# Fitting an antibody to the Tn916 excisionase

How can one antibody suit a surface where charged side chains sit beside oily ones? This largely helical site on the excisionase from transposon Tn916 mixes glutamates, lysines and arginine with leucines, methionines and tyrosines. A binder must cover nonpolar patches without burying charges unpaired.

Target sequence: MTYPKKVMSLKELAEYTGLPKKYFIEAYRSQDNNFAWKMNPGASNSKIMFDTEEFDAWRLRKLKAEVSAMRRRGCGVA

Starting antibody Fv: VH: EVQLVESGGGLVQPKGSLKLSCAASGFTFSDYTMNWVRQAPGKGLEWVARIFSKKFGYVTYYADSVKDRFTISRDDSQSMLYLQMNNLKTEDTAMYYCVRYSYAYWGQGTSVTVSS VL: DIQMTQSPASLSASVGETVTITCRASGNINGFLAWFQQKQGKSPQLLVYNALFLADGVPSRFSGSGSGTQYSLKINSLQPEDFGSYYCQHHSPSYTTFGGGTKLEIK

In silico complex, binder last:
Amino acid sequence: MTYPKKVMSLKELAEYTGLPKKYFIEAYRSQDNNFAWKMNPGASNSKIMFDTEEFDAWRLRKLKAEVSAMRRRGCGVA
Amino acid sequence: EVQLVESGGGLVQPKGSLKLSCAASGFTFSDYTMNWVRQAPGKGLEWVARIFSKKFGYVTYYADSVKDRFTISRDDSQSMLYLQMNNLKTEDTAMYYCVRYSYAYWGQGTSVTVSS
Amino acid sequence: DIQMTQSPASLSASVGETVTITCRASGNINGFLAWFQQKQGKSPQLLVYNALFLADGVPSRFSGSGSGTQYSLKINSLQPEDFGSYYCQHHSPSYTTFGGGTKLEIK
Repeated sequence: MTYPKKVMSLKELAEYTGLPKKYFIEAYRSQDNNFAWKMNPGASNSKIMFDTEEFDAWRLRKLKAEVSAMRRRGCGVA
Repeated sequence: EVQLVESGGGLVQPKGSLKLSCAASGFTFSDYTMNWVRQAPGKGLEWVARIFSKKFGYVTYYADSVKDRFTISRDDSQSMLYLQMNNLKTEDTAMYYCVRYSYAYWGQGTSVTVSS
Repeated sequence: DIQMTQSPASLSASVGETVTITCRASGNINGFLAWFQQKQGKSPQLLVYNALFLADGVPSRFSGSGSGTQYSLKINSLQPEDFGSYYCQHHSPSYTTFGGGTKLEIK
């Protein structure tokens, strides 16, 4: 997917990708998050911002990891 | 509770016009991209049009099959989505659904029949 | 635009069986794929988003998988309420494409 900006808010990114806001909240909270941060860390209602390239790389890594795990479970060694 | 209620469907002759409406409630309508999706009787789902929120400048997109005949629009102050359908063809006969992005929320649909 | 080829077009199976429905994209969609269930006379219901994730309230007997151009929906231990039509869907910012659908009939 080609993103219109290098940095996008959670709301912008959810709307653009068509993915639920819940997915991005969980991505921000992940232990391997290297792509998302609060714009104003001290503010209770700060926007959550995403580096779109790093987020997409993280998303694809998670997808590939699950496909590999399913192959080990479902069809033996290949 | 998120609700989407379509209206404005009916019987129309070829080359006629019809305007569909979708009343939205239970969420901040102005924050969401909205879509129309249709389904011809006994057939599959077909995406028709999309309108982005104000954050993305209300940009619109259309399926090739309806481009230049259909116009999607929204009124954020009234939480309404619209589909103006012009120069209607028999292949436009379908149930029309109002759909909020992430696609988890669909209305019940409004039926459009284009027949001579 | 990306085209989605869904197979099979129809499928008959017994309660308790496991079934798999597939979608092939005409190009790499990088997991931007969803699955929908539509029972007769009803609006579609989201089952899976981002290829892998179950939507809220969807039973764990449903699972999505795939990457690149090949994706599947698996239904383990088929139940009577699972019959109906299933559609894959690819979302792009400028368009959305559905597969042709699979009608699942319970024997």

Every structure and outcome here is computed, with nothing measured in a laboratory. Numbering runs sequentially along each chain, and each mutant is compared with the parent sequence, meaning the best design so far.

## Heavy-chain K55S

Is this mutant expected to keep, gain or lose binding?

Result: It is predicted to keep it, and the parent sequence stays. In CDR-H2, Lys55 rests against target Glu12 and forms a salt bridge with Glu15. Serine only grazes target Lys11, so that bridge appears dispensable.

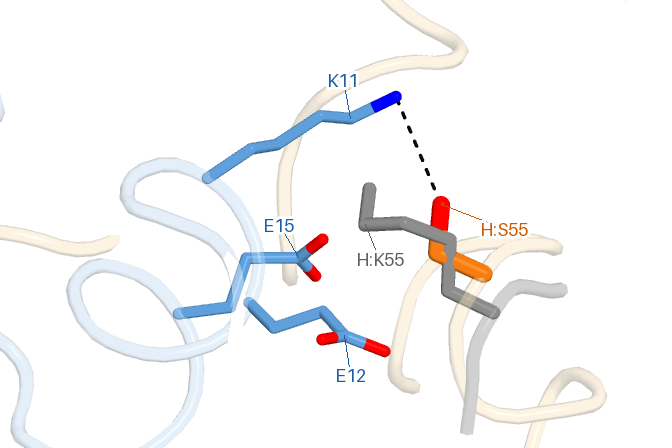
Heavy-chain K55S, with the old side chain gray, the new one orange, and target Lys11, Glu12 and Glu15 blue. Only one of the repeated predictions is pictured each time, with dashes for its possible hydrogen bonds; only those that persist from model to model count as bonds in the text.

## Heavy-chain F52H and light-chain P93M

Should these substitutions enhance or reduce affinity?

Result: Predicted affinity falls sharply. Heavy-chain Phe52 lies against target Glu15 and Tyr16, whereas histidine scarcely reaches Glu15. In CDR-L3, methionine keeps proline's contact with target Tyr16 but loses Met1. Reduced packing at either position could be responsible.

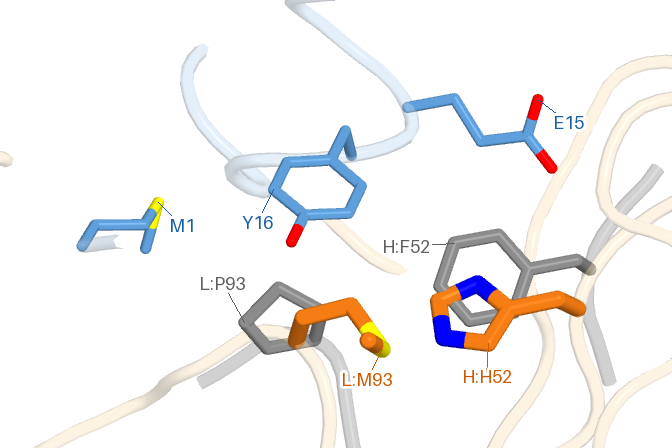
Heavy-chain F52H and light-chain P93M beside target Met1, Glu15 and Tyr16.

## Light-chain N30M

A colleague thinks this mutant binds more poorly than the parent sequence. Do you agree?

Result: The prediction supports the colleague. At this CDR-L1 position, both residues touch target Leu60 and hydrogen-bond through their backbone to Arg59. Heavy-chain Tyr101 loses target Ala14, but the contacts offer no clear explanation.

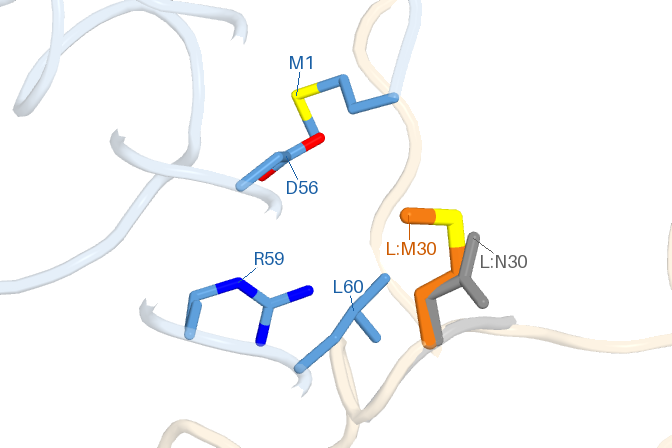
Light-chain N30M near target Arg59 and Leu60.

## Heavy-chain F56H and light-chain N50V

What is the likely effect of this pair?

Result: A large loss of binding is predicted. Heavy-chain Phe56 covers target Met8, Glu12, Glu15 and Tyr16, while histidine merely brushes Glu15. Light-chain Val50 touches target Leu19 and Tyr23 but lacks asparagine's hydrogen bonds. The salt bridge from heavy-chain Asp31 to target Lys11 also disappears, leaving several possible causes.

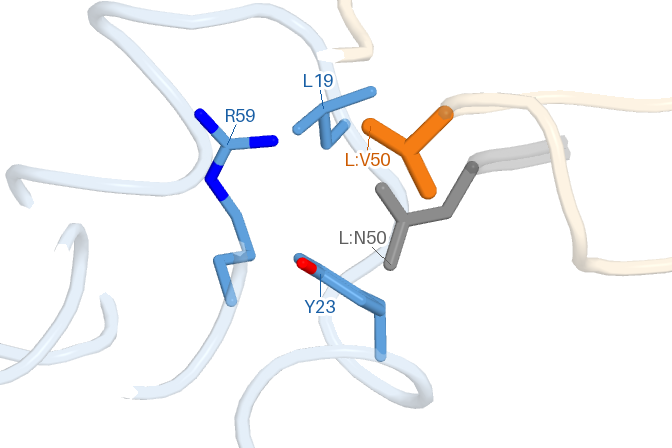
Light-chain N50V with target Leu19, Tyr23 and Arg59.

## Heavy-chain F56Y and light-chain D56S

Would you expect these substitutions to help engage the target?

Result: No, they are predicted to hinder engagement greatly. Heavy-chain Tyr56 hydrogen-bonds to the backbone of target Glu12 but loses Met8 and Tyr16, perhaps because its hydroxyl suits that patch poorly. Light-chain Ser56 gives up a salt bridge to target Lys22, which may also matter.

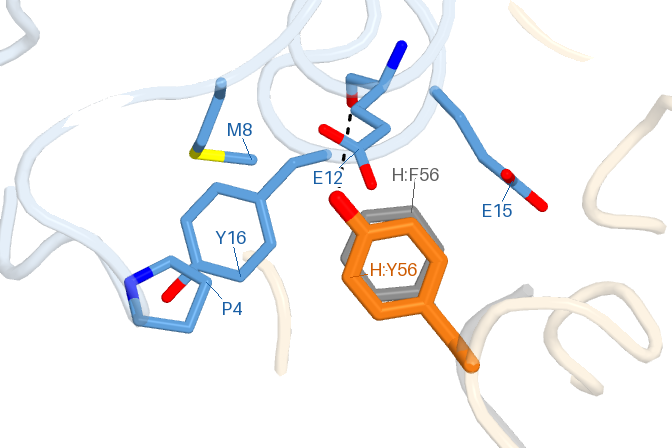
Heavy-chain F56Y among target Met8, Glu12, Glu15 and Tyr16.

## Heavy-chain S53R and light-chain F32V

Should this mutant keep, gain or lose binding?

Result: It is predicted to lose a great deal. Heavy-chain Ser53 hydrogen-bonds to target Glu15, and light-chain Phe32 contacts target Met1, Thr17 and Arg59. Arginine may crowd one site and valine underfill the other, but the mutant cannot be placed reliably, so its contacts are unknown.

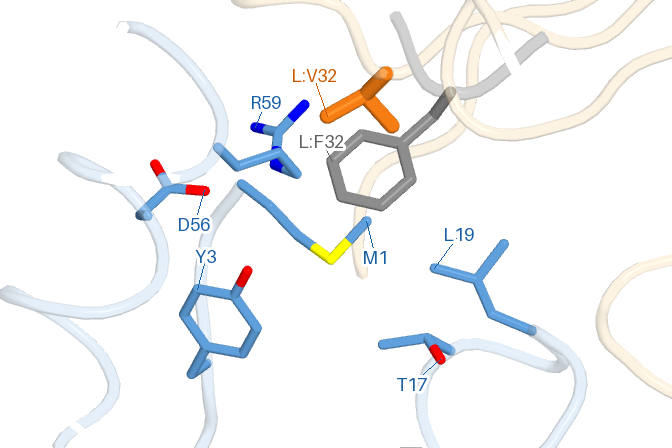
Light-chain F32V near target Met1, Thr17 and Arg59.

## Heavy-chain A104G and light-chain H91N

Is this pair likely to enhance affinity or reduce it?

Result: Neither is expected, so the parent sequence stands. Heavy-chain position 104 has no stable target contact either way. Light-chain Asn91 loses histidine's hydrogen bond to the target Tyr16 backbone and loosens contact with Thr17 and Gly18, apparently at little cost.

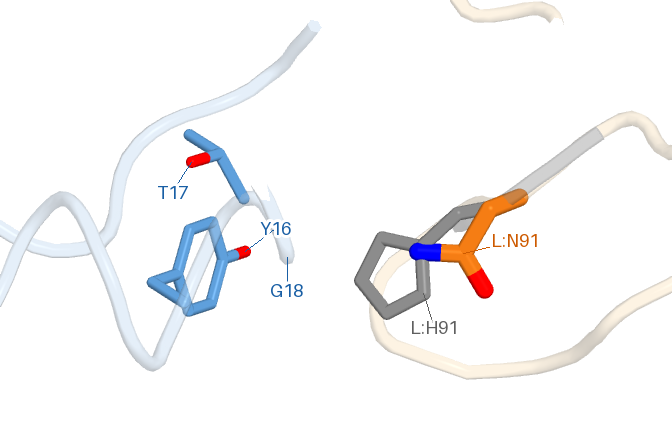
Light-chain H91N beside target Tyr16, Thr17 and Gly18.

## Light-chain N50G

A colleague expects this mutant to bind more poorly. Is that so?

Result: No, it is predicted to bind more strongly and becomes the parent sequence. In CDR-L2, Asn50 contacts target Leu19 and hydrogen-bonds to Tyr23 and Arg59, while glycine only skims Leu19. Lost contacts do not explain a gain. Perhaps asparagine crowds the site, or its bonds fail to repay the cost of shedding water.

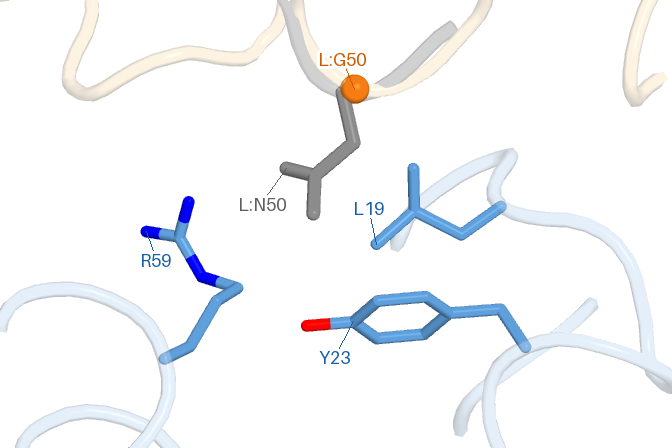
Light-chain N50G with target Leu19, Tyr23 and Arg59.

## Light-chain G31S and F53L

What effect is likely here?

Result: Predicted binding weakens. Light-chain Gly31 lightly touches target Arg59 and Leu63. Serine presses against Leu63, while light-chain Ser67 loses that contact. Light-chain Leu53 retains phenylalanine's contact with target Tyr23. Either crowding or the missing aromatic ring could account for the loss.

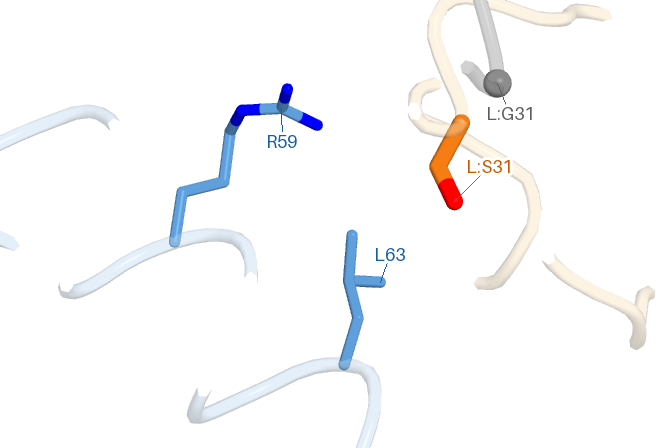
Light-chain G31S near target Arg59 and Leu63.

## Heavy-chain T33A and light-chain F32M

Would you expect this pair to aid engagement?

Result: Yes, it is predicted to help, and both substitutions are carried forward. Heavy-chain Ala33 loses threonine's side-chain hydrogen bond to target Glu15 but keeps the backbone bond and packing. Light-chain Met32 retains target Met1, Thr17 and Leu19 while releasing Arg59, and heavy-chain Tyr101 gains a hydrogen bond to the target Thr17 backbone. Flexible methionine may fit better, though neither substitution is tested alone.

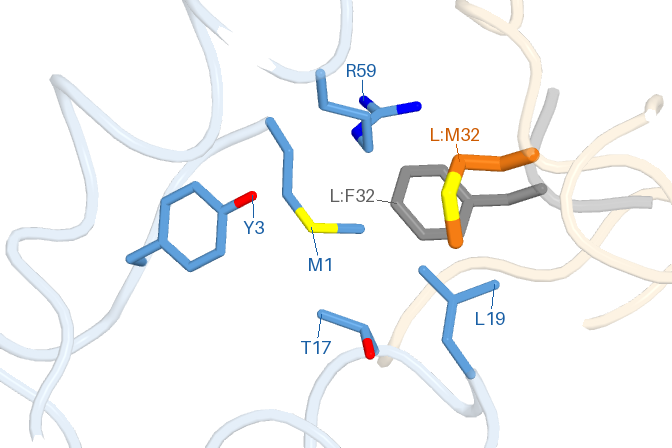
Light-chain F32M among target Met1, Thr17, Leu19 and Arg59.

## Light-chain G31I

Do you expect binding to hold, rise or fall?

Result: Predicted binding falls steeply. Isoleucine sits against target Leu63, which glycine only brushes, and light-chain Asn30 loses target Leu60. Together with the serine mutant, this suggests that CDR-L1 needs glycine's small size or backbone freedom here.

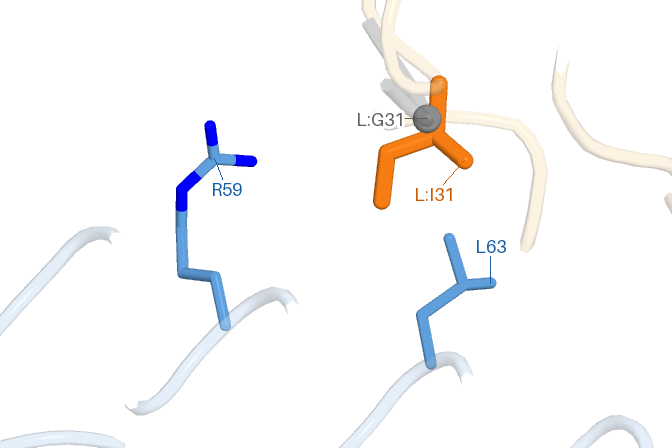
Light-chain G31I beside target Arg59 and Leu63.

## Heavy-chain Y32R

Should this substitution raise or lower affinity?

Result: Neither is predicted, and it is not adopted. Heavy-chain Tyr32 only grazes target Glu15 and Lys21 in the parent sequence. Arginine puts a like charge near Lys21, but surrounding water may soften the repulsion.

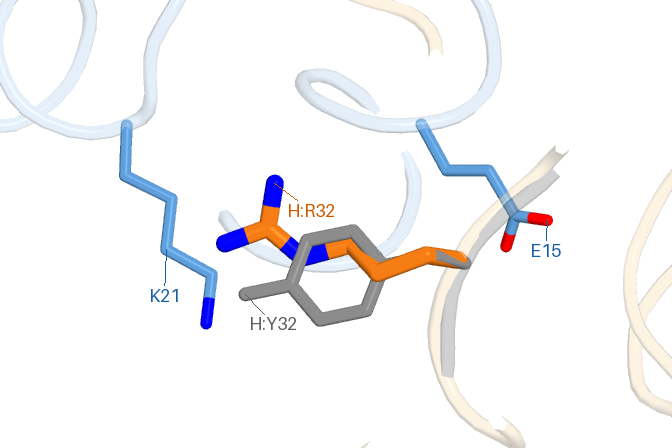
Heavy-chain Y32R near target Glu15 and Lys21.

## Heavy-chain Y101S and light-chain G50F

A colleague suspects weaker binding from this pair. Would you agree?

Result: Yes, modelled binding is weaker. In CDR-H3, Tyr101 contacts target Glu15, Thr17 and Gly18, whereas serine hardly reaches Glu15. Light-chain Phe50 adds packing against target Leu19, Tyr23 and Arg59, yet may overfill the space that glycine leaves. Either substitution could be at fault.

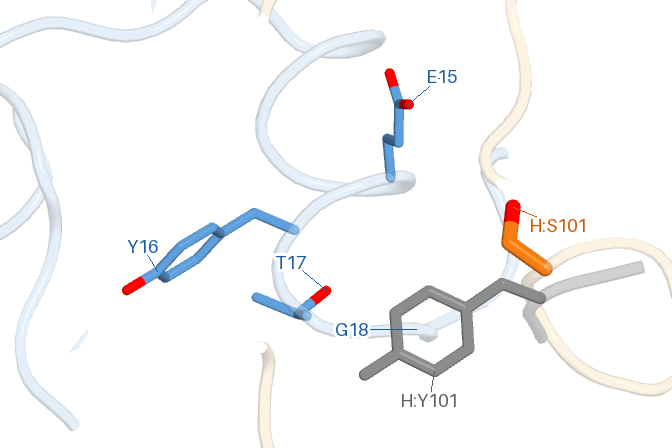
Heavy-chain Y101S beside target Glu15, Thr17 and Gly18.

## Heavy-chain A33E and light-chain G50F

What is this combination likely to do?

Result: Predicted binding drops severely, with no dependable arrangement of the complex. Heavy-chain Ala33 lies against target Glu15, so glutamate there plausibly repels it. Light-chain Phe50 may add crowding near target Leu19.

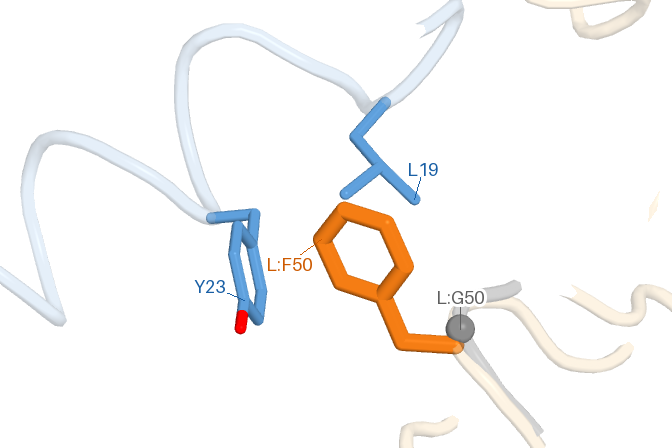
Light-chain G50F, laid onto the parent's pose, near target Leu19 and Tyr23.

## Heavy-chain F52Y and light-chain M32W

Would these larger side chains help the antibody engage?

Result: No, predicted engagement is about the same, and neither is kept. Heavy-chain Tyr52 preserves contact with target Glu15. Light-chain Trp32 keeps target Met1, Thr17 and Leu19 and adds Arg59. Both positions seem to tolerate large aromatics.

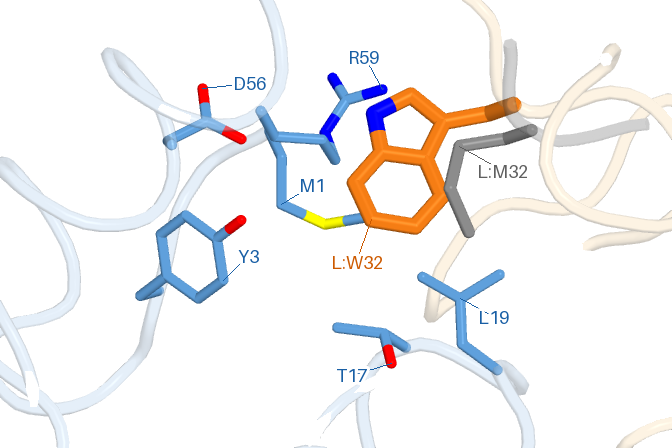
Light-chain M32W among target Met1, Thr17, Leu19 and Arg59.

## Heavy-chain Y101V and light-chain L52I

Is this mutant likely to keep, gain or lose binding?

Result: It is predicted to gain, and becomes the parent sequence. Heavy-chain Val101 keeps target Glu15 but releases Thr17 and Gly18, while light-chain His91 gains packing against target Thr17 and a hydrogen bond to the Tyr16 backbone. Light-chain Ile52 adds target Met70 to its contacts with Leu63 and Glu66. A better fit at either site may contribute.

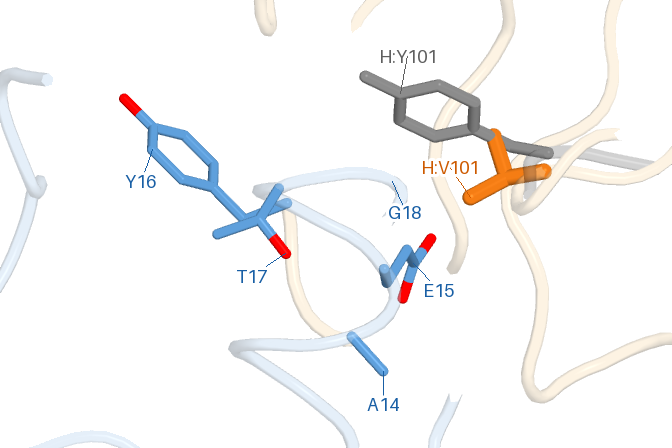
Heavy-chain Y101V near target Glu15, Tyr16, Thr17 and Gly18.

## Heavy-chain A33T and F56T

Are these substitutions expected to enhance or reduce affinity?

Result: They are expected to reduce it. Both threonines add hydrogen bonds to target Glu15, but heavy-chain position 56 loses its packing against target Met8, Glu12, Glu15 and Tyr16, and heavy-chain Lys55 loses its salt bridge. The new bonds apparently cannot replace the ring.

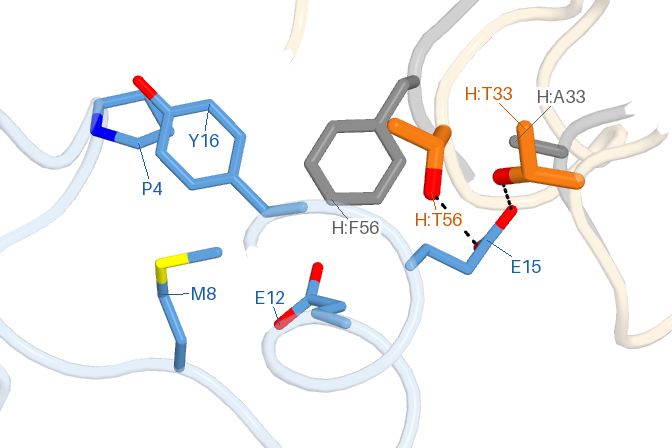
Heavy-chain A33T and F56T with target Met8, Glu12, Glu15 and Tyr16.

## What this target wants

The best design carries heavy-chain T33A and Y101V with light-chain F32M, N50G and L52I. Its interface is confidently modelled, and its predicted binding is far better than at the start.

Final sequence: VH: EVQLVESGGGLVQPKGSLKLSCAASGFTFSDYAMNWVRQAPGKGLEWVARIFSKKFGYVTYYADSVKDRFTISRDDSQSMLYLQMNNLKTEDTAMYYCVRVSYAYWGQGTSVTVSS VL: DIQMTQSPASLSASVGETVTITCRASGNINGMLAWFQQKQGKSPQLLVYGAIFLADGVPSRFSGSGSGTQYSLKINSLQPEDFGSYYCQHHSPSYTTFGGGTKLEIK

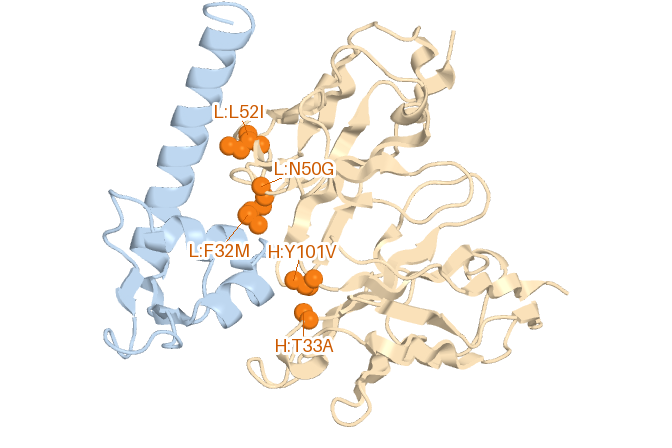
The final complex, with the target pale blue, the antibody pale orange and the substituted side chains as orange spheres.

The predictions favor surrounding target Glu15 with hydrogen bonds from heavy-chain Ser53 and the Ala33 backbone, plus packing from Val101 and an aromatic at position 52. They favor phenylalanine at heavy-chain position 56, over target Met8 and Tyr16: every mutant replacing it fares worse, although each carries a second substitution.

On the light chain, they favor a sizeable hydrophobic residue at position 32, a branched one at 52, and glycine at 31 and 50. Heavy-chain Asp31 and light-chain Asp56 pair with target Lys11 and Lys22, respectively. The predictions discourage bulk at the two glycines, an acid beside target Glu15, and trading broad nonpolar packing for extra hydrogen bonds.